Nanobody design against a corrinoid methyltransferase

The target was a corrinoid methyltransferase with the sequence: MSKKILEQLTEAVSNGNDDLTKELVSQGIEAGLTPTEIINGMSPGAREAGRKFATGEYFLPELMMAGEAMNAGVQILIPYMTGDASPKSIGKVVIGSVEGDVHDIGKNIIAALLRADGFEVIDLGVDVPADTFIEAVKKEQPEILGLGSYMSTTLKGIEDTMDLLVKESLRDKVKVLMGGVAVFPQYVQRIGGDGYAEDADGAIREAKRLIGGE

The starting binder was a nanobody (VHH) with the sequence: QVQLQESGGGLVQPGGSLRLSCAASGDLSIMNFVGWYRQAPGHQRELVAVKTDGGMTIYTESVKGRFTISRDNARKMVYLQMNSLKPEDTAVYYCNAIRLLSSSSYKDWDAYWGQGTQVTVSS

This is the structural model for those sequences.
């Protein structure tokens, strides 16, 4: 029973079936599976979608749908997550577009690629206030906090989040990766970020560098 | 309906460079994603590069740092600059474009393909 749910989760995520993924996650919870076990059932589906994208069997929309399916499942699991056990992953990333910024396509591509590479991703969405980022860092204890800004007027959201990390004594507990069209290397250096991503490949490379120290 | 036509392929020595061009018959600016794929003899077609209308790029690992995808919507062109070519880059290269048919979902899209252009890297 439980092994069948996990196999079905893998297939549902790989196929980008967000409705079936949500249903199977709920069934897994009712069957007594832990959030970690359920995430470990979904993660192979995201990796398979990544492999299909790399081989050209999947186009980018299909990879995005697989990422969205897994994200839908993770969102159901968030209230049940204690932070005590980690899924099989190379690292945990909390990601979001900062307050005032509603650009999601770039963030979603990065999240899908991170999942395909074996990262655990907690996606906070768009227009995320600084205090919501802080609460997620406290709850999830990620290795990486990813902050996206696509407009010069939303750079303040990055700054507010960095200030609050310092104020809450969390700055040294997480690596901060910054990206988006408005963000540039001199800005990241000035405000004390840990990494900068110009594009999707850069975001993945920087995430790996930040968790492994090279 | 958009038609894609590749050009710029040919024979080149290892370490050489080529620039592939892809001309679109219609409005390229409506394409959410443009890309290049390649197929070597005896292999399945594989991704080379994708570029979004927002400018984000994705490359297959074997070409990172050597190939650059670009697009020029005004000229209706997609390009692939290929530097430091290796024999394993020998393949037919196909231009691709994807138009999302919904602003709220990735479930519906149209895909457009070119006919392909041969790149041969011989030592």

Every structure and outcome described here came from computational prediction, and none was measured.

The first variant changed V to W at position 50, in the binder's CDR2 (residues are numbered sequentially along each chain). It ranked lower than the starting design. V50 had only grazed the target's F53 and L60, whereas W50 rested against F53. Tryptophan is much larger than valine, so one possible reading is that the ring reached the target at the cost of crowding its surroundings. The starting design remained the parent, meaning the best design so far and the one on which the next variant was built.

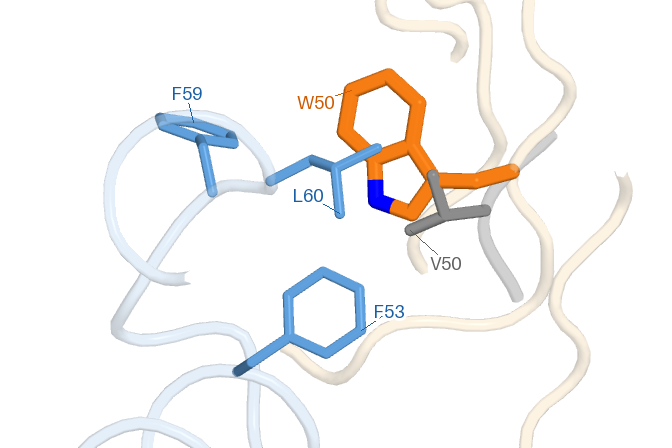
V to W at binder position 50, with the old side chain in gray, the new one in orange and the target's F53, F59 and L60 in blue. In every panel, a dashed line is a polar contact in that particular model; the discussion ignores those that don't recur across predictions.

Changing W to F at position 109, in CDR3, left the ranking about where it was. W109 had lain against the target's P61 and E62, and F109 kept both contacts and added the target's F59. Elsewhere, the binder's K107 lost its salt bridge to the target's D18. A smaller aromatic ring apparently could do much the same work here, or else the gain and the loss offset each other. The mutation was not kept.

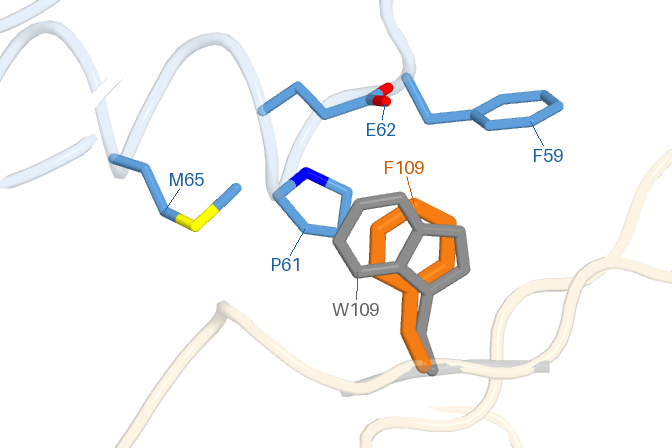
W to F at binder position 109, beside the target's F59, P61, E62 and M65.

The next variant combined M to L at position 56 and I to G at position 58, both in CDR2, with Y to R at position 106 in CDR3. It was expected to be a far weaker binder. In the parent, M56 had contacted the target's G106, I109, I110 and A200, I58 its F53, L60 and L113, and Y106 its P61, M64, M65 and E68. The variant could not be placed reliably on the target, so its contacts were unknown. Removing a side chain from one hydrophobic patch and putting a charge on another may have undermined the interface, but the mutations could not be judged separately, and all were dropped.

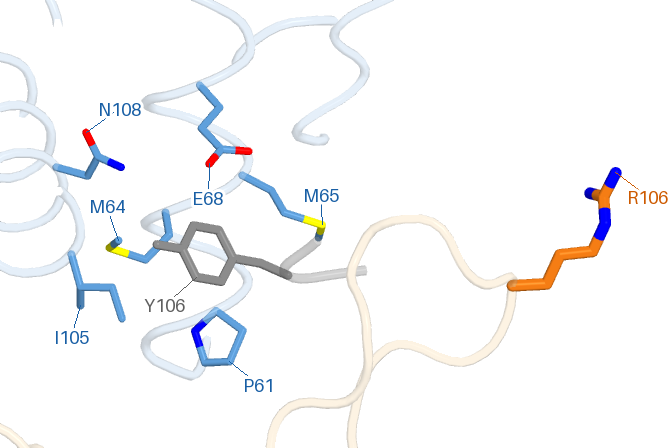
Y to R at binder position 106, with the variant laid onto the parent's pose near the target's P61, M64, M65 and E68.

Another variant carried F to L at position 33 in CDR1, M to F at position 56 in CDR2 and A to S at position 111 in CDR3. This combination was computed to be unfavorable. L33 touched the target's L60 and P61, as F33 had, and F56 kept the methionine's contacts while adding the target's D199. A111 had sat against the target's F59, which S111 hardly reached. A polar hydroxyl may have suited that ring poorly, or a rigid phenylalanine may have fitted less well than a flexible methionine. Neither idea was tested alone, and the parent stayed as it was.

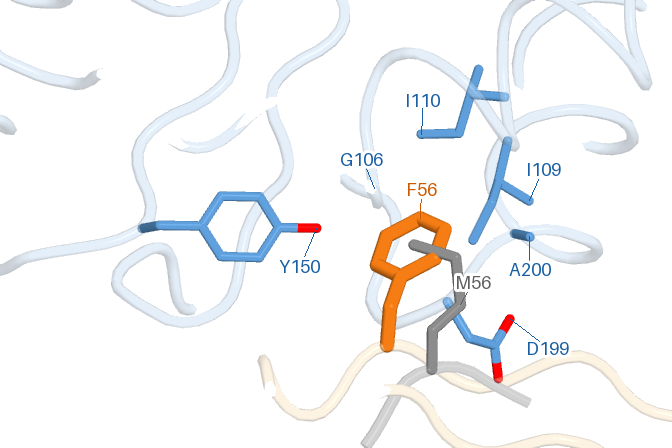
M to F at binder position 56, among the target's G106, I109, I110, Y150, D199 and A200.

V to F at position 50 and M to G at position 56, in CDR2, were then tried with N to E at position 96 in CDR3. The variant came out far behind in the prediction and was discarded. No dependable model of the complex emerged, leaving only the old contacts to reason from. Glycine removed the side chain that had lain against the target's G106, I109, I110 and A200. Meanwhile, a bulky ring replaced V50 near the target's F53 and L60, and a negative charge replaced N96, which had just brushed the target's F59. Any of these could have contributed.

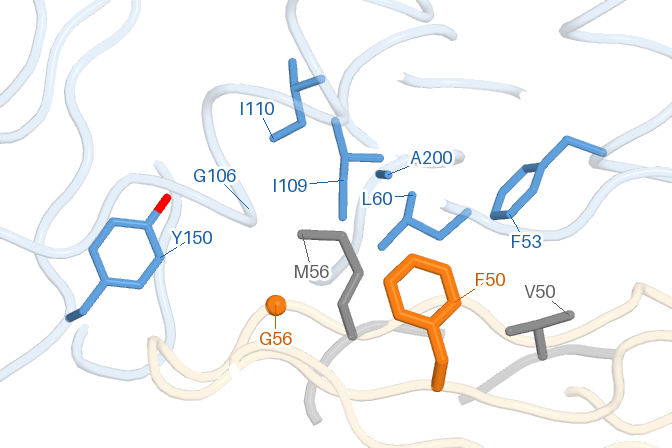
M to G at binder position 56 and V to F at position 50, with target residues including F53, L60, G106, I109, I110 and A200.

A single mutation, A to M at position 111 in CDR3, was predicted to boost binding. Both side chains contacted the target's F59, and the binder's I58 gained a contact with the target's A200. Methionine is long, flexible and nonpolar, so it plausibly covered more of the F59 ring than the methyl group of alanine could. This variant became the parent.

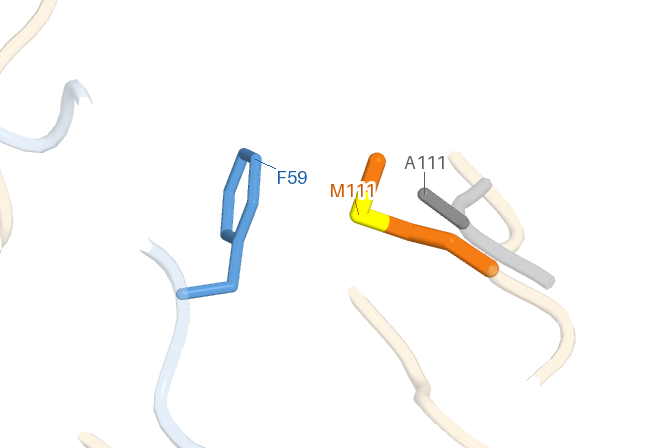
A to M at binder position 111, next to the target's F59.

On this parent, M to F at position 56 was combined with W to F at position 109 and M to A at position 111. The result ranked lower. In CDR2, F56 kept the target's G106 and I109 but lost I110 and A200. In CDR3, F109 added the target's F59 and A111 still touched it, while Y106 lost a hydrogen bond that it made to the target's N108 in the parent. New contacts from the binder's L47 to the target's A54, and from N96 to the target's F59, did not make up the difference. Undoing the methionine at 111 was a likely contributor, with the fit of F56 another candidate. None of the three was carried forward.

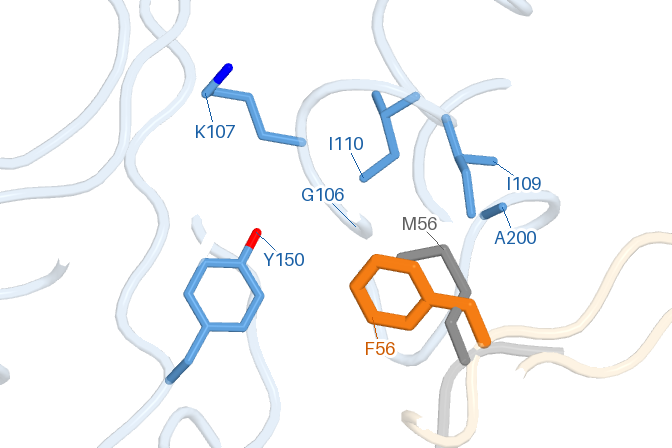
M to F at binder position 56, with the target's G106, K107, I109, I110, Y150 and A200.

G to S at position 54, in CDR2, made no appreciable difference to the prediction. Glycine and serine alike made only glancing contact with the target's V181. The position seemed to lie at the rim of the interface, where a small side chain had little to gain or disturb. The parent kept its glycine.

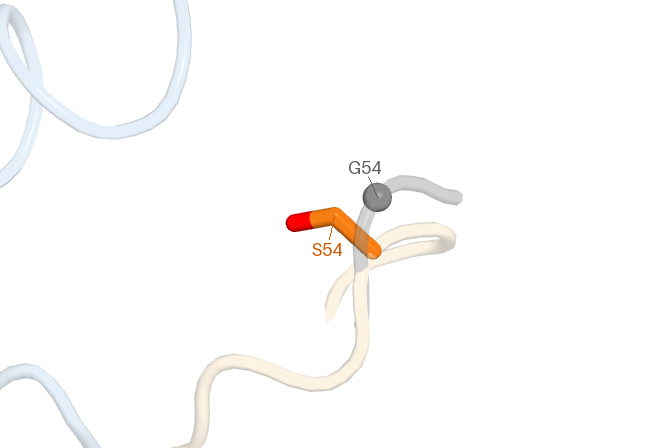
G to S at binder position 54, with no target residue close enough to be drawn.

The following variant had F to W at position 33 in CDR1, T to I at position 52 in CDR2 and M to Y at position 111 in CDR3. Together they were predicted to diminish binding. W33 retained the target's L60, P61 and M64, I52 settled against L60 and I109 where threonine had scarcely touched them, and Y111 stayed on the target's F59. The binder's R45 and L47 gained hydrogen bonds to the backbone of the target's G56 and A54, while its T57 lost a backbone hydrogen bond to the target's A200. These contacts did not readily explain the result, although the added bulk may have shifted how the binder sat. The parent was retained.

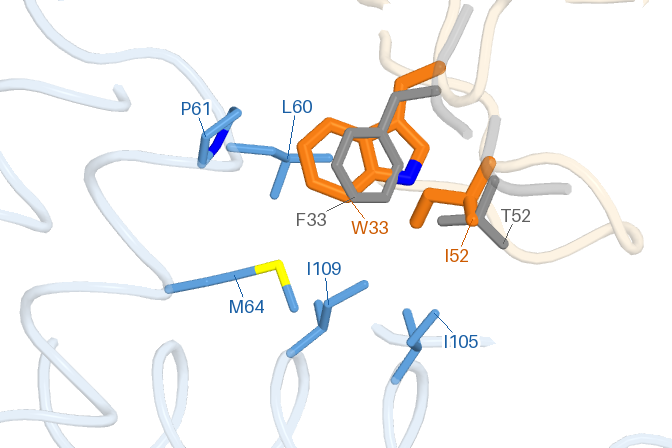
F to W at binder position 33 and T to I at position 52, near the target's L60, P61, M64, I105 and I109.

With M to D at position 111 as its only mutation, the next variant was expected to be a weaker binder than the parent. D111 still contacted the target's F59, so the difference probably lay in chemistry. Aspartate is short and charged, costly to withdraw from water and a poor partner for the face of an aromatic ring. Methionine had now outranked both alanine and aspartate in single mutations, suggesting that nonpolar surface was what counted here, and it stayed in place.

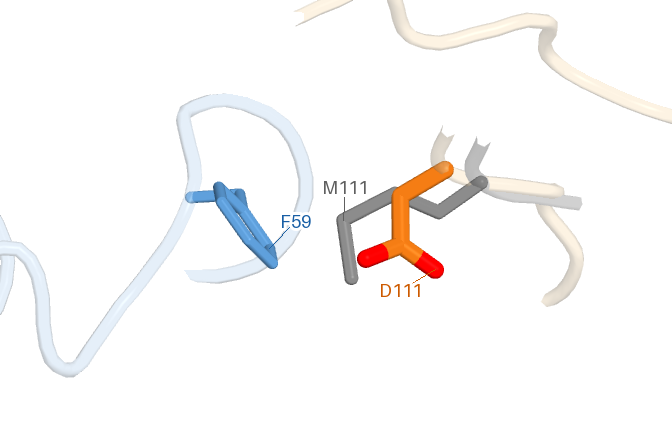
M to D at binder position 111, beside the target's F59.

Y to F at position 106, in CDR3, was computed to be unfavorable. Y106 had rested on the target's P61, M64, M65 and E68 and formed a hydrogen bond with its N108. F106 lost that bond and the contact with M65, and the binder's I58 traded the target's A200 for L113. Since the two side chains differ only by a hydroxyl, the comparison suggested that this group helped anchor the ring. Tyrosine was kept.

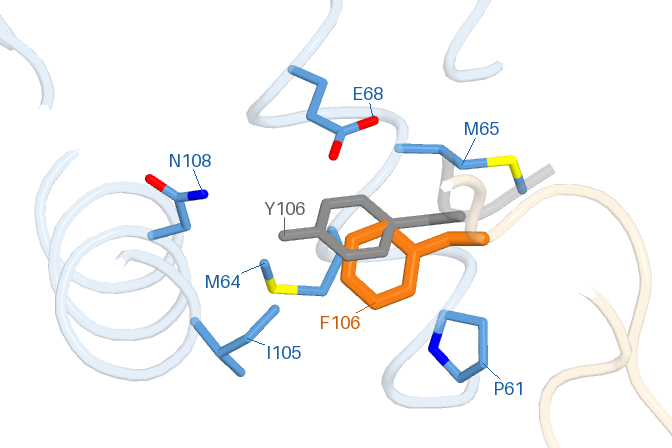
Y to F at binder position 106, among the target's P61, M64, M65, E68, I105 and N108.

I to L at position 58 in CDR2 was paired with S to R at position 103 in CDR3, and the pair came out ahead in the prediction. L58 kept the target's F53 and A200 and exchanged L60 for D201. S103 had made no consistent contact, whereas R103 formed a salt bridge with the target's D104 and lay along its I105. Arginine suits such a spot because it carries a positive charge at the end of a long, partly nonpolar chain. The binder's F33 and T52 also gained the target's I105, and V50 gained L60, while M56 lost the target's I109 and I98 lost F59. The salt bridge was an attractive explanation, but neither mutation was tried alone. Both passed into the new parent.

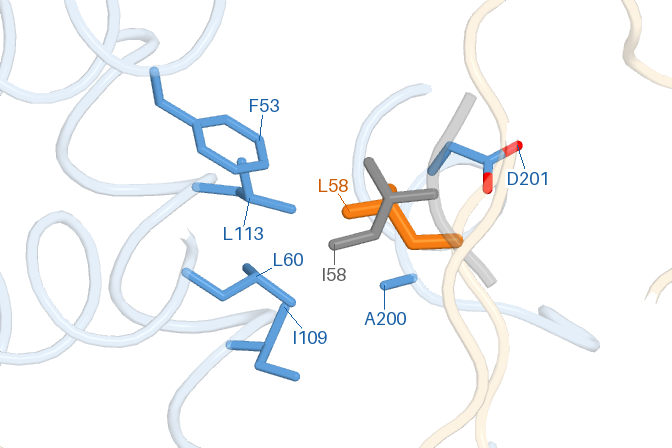
I to L at binder position 58, with the target's F53, L60, I109, L113, A200 and D201.

A variant with M to F at position 31 in CDR1 and I to V at position 98 in CDR3 ranked about level with that parent. Neither residue at 31 engaged the target steadily, and valine at 98 touched the target's P61 as isoleucine had. Nearby contacts were reshuffled: the binder's M56 and L58 gained the target's D199 and L113, respectively, its K107 gained a salt bridge to the target's D19 but left M65, and its L100 left the target's P61. The pair appeared to be tolerated without benefit and was not adopted.

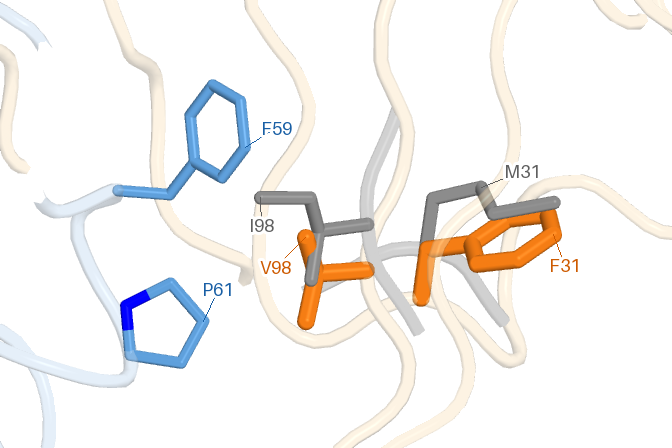
I to V at binder position 98 and M to F at position 31, with the target's F59 and P61.

G to H at position 55 and T to A at position 57, in CDR2, came next, along with Y to R at position 106 in CDR3. They were predicted to diminish binding greatly. H55 made fuller contact with the target's V181 than glycine had, but A57 lacked the backbone hydrogen bond of T57 to the target's A200. R106 merely skimmed the target's M65, where tyrosine had engaged M64, M65, E68 and N108. The target's D201 lost its contacts with the binder's L58 and Y59 and lay close to the like-charged E61 of the binder, and K107 lost its salt bridge to the target's D18. Both loops thus seemed to loosen. Arginine at 106 had now appeared in two large setbacks, though never alone. The parent was unchanged.

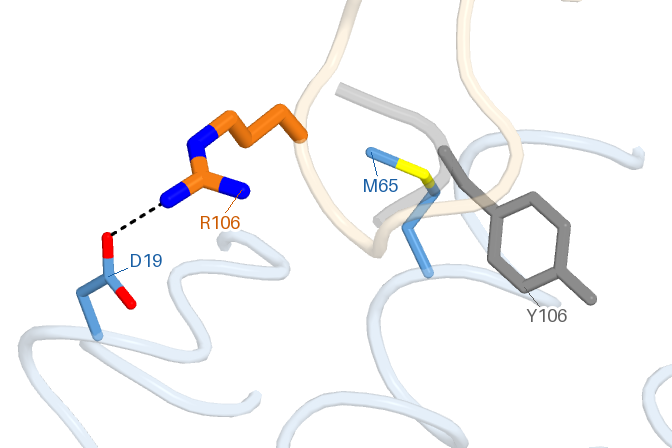
Y to R at binder position 106, with the parent laid onto the variant's pose near the target's D19 and M65.

F to L at position 33 in CDR1 was combined with Y to W at position 59 in CDR2 and I to V at position 98 in CDR3. This variant ranked higher and became the parent. L33 touched only the target's L60, where F33 had also reached P61, M64 and I105, and V98 stayed on P61. W59 preserved the backbone hydrogen bond to the target's D201 and added packing against D199 and D201. The binder's Y37 gained a hydrogen bond to the backbone of the target's L60, and L58 gained contact with that residue too. M56 exchanged the target's I110 for D199, and L100 lost the target's P61. The broader ring at 59 may have supplied useful surface, and the smaller residue at 33 may have let the binder settle around L60, but the gain could be assigned only to the three mutations together.

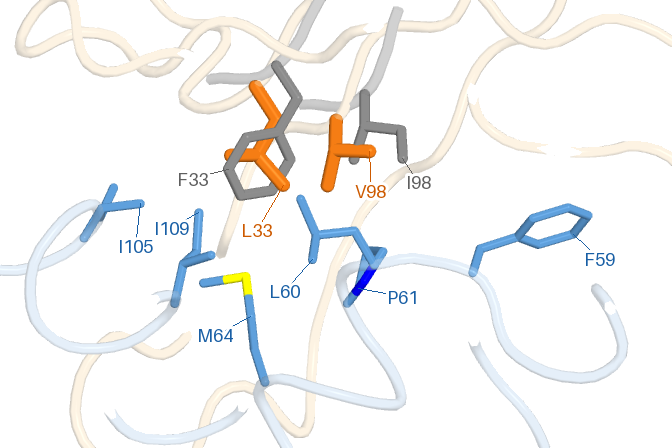
F to L at binder position 33 and I to V at position 98, near the target's F59, L60, P61, M64, I105 and I109.

That variant was the best design overall, with a confidently modelled interface, and was expected to be a far stronger binder than the start. It carried F to L at position 33, I to L at position 58, Y to W at position 59, I to V at position 98, S to R at position 103 and A to M at position 111.

Its sequence was: QVQLQESGGGLVQPGGSLRLSCAASGDLSIMNLVGWYRQAPGHQRELVAVKTDGGMTLWTESVKGRFTISRDNARKMVYLQMNSLKPEDTAVYYCNAVRLLSRSSYKDWDMYWGQGTQVTVSS

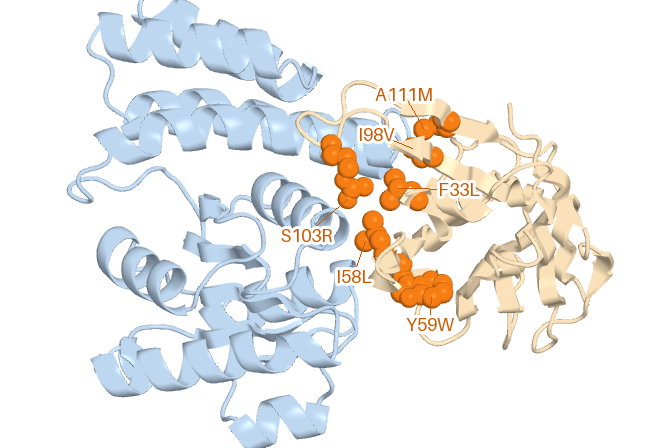
The whole final complex, with the target in pale blue, the binder in pale orange and the side chains that differ from the start as orange spheres.

Taken together, the predictions favored a binder that covered the target's hydrophobic F53, F59, L60 and P61 with nonpolar side chains. In the final model these came from framework residues Y37, L47 and W113, along with L33, V50, L58, V98, W109 and M111. The clearest preferences, from single mutations, were for methionine at 111 against the target's F59, tyrosine at 106 with its hydrogen bond to the target's N108, and valine over tryptophan at 50. Position 109 accepted either tryptophan or phenylalanine. With less certainty, since the evidence came from combinations, the predictions favored arginine at 103 facing the target's D104, and a CDR2 run of M56, T57, L58 and W59 that packed and formed backbone hydrogen bonds around the target's D199 to D201.

The predictions disfavored aspartate at binder position 111 and loss of the hydroxyl at 106, and were poorest for combinations that put glycine at 56 or 58 or arginine at 106. Extra bulk was no general remedy, as every variant with an aromatic ring at 50 or 56 ranked below its parent.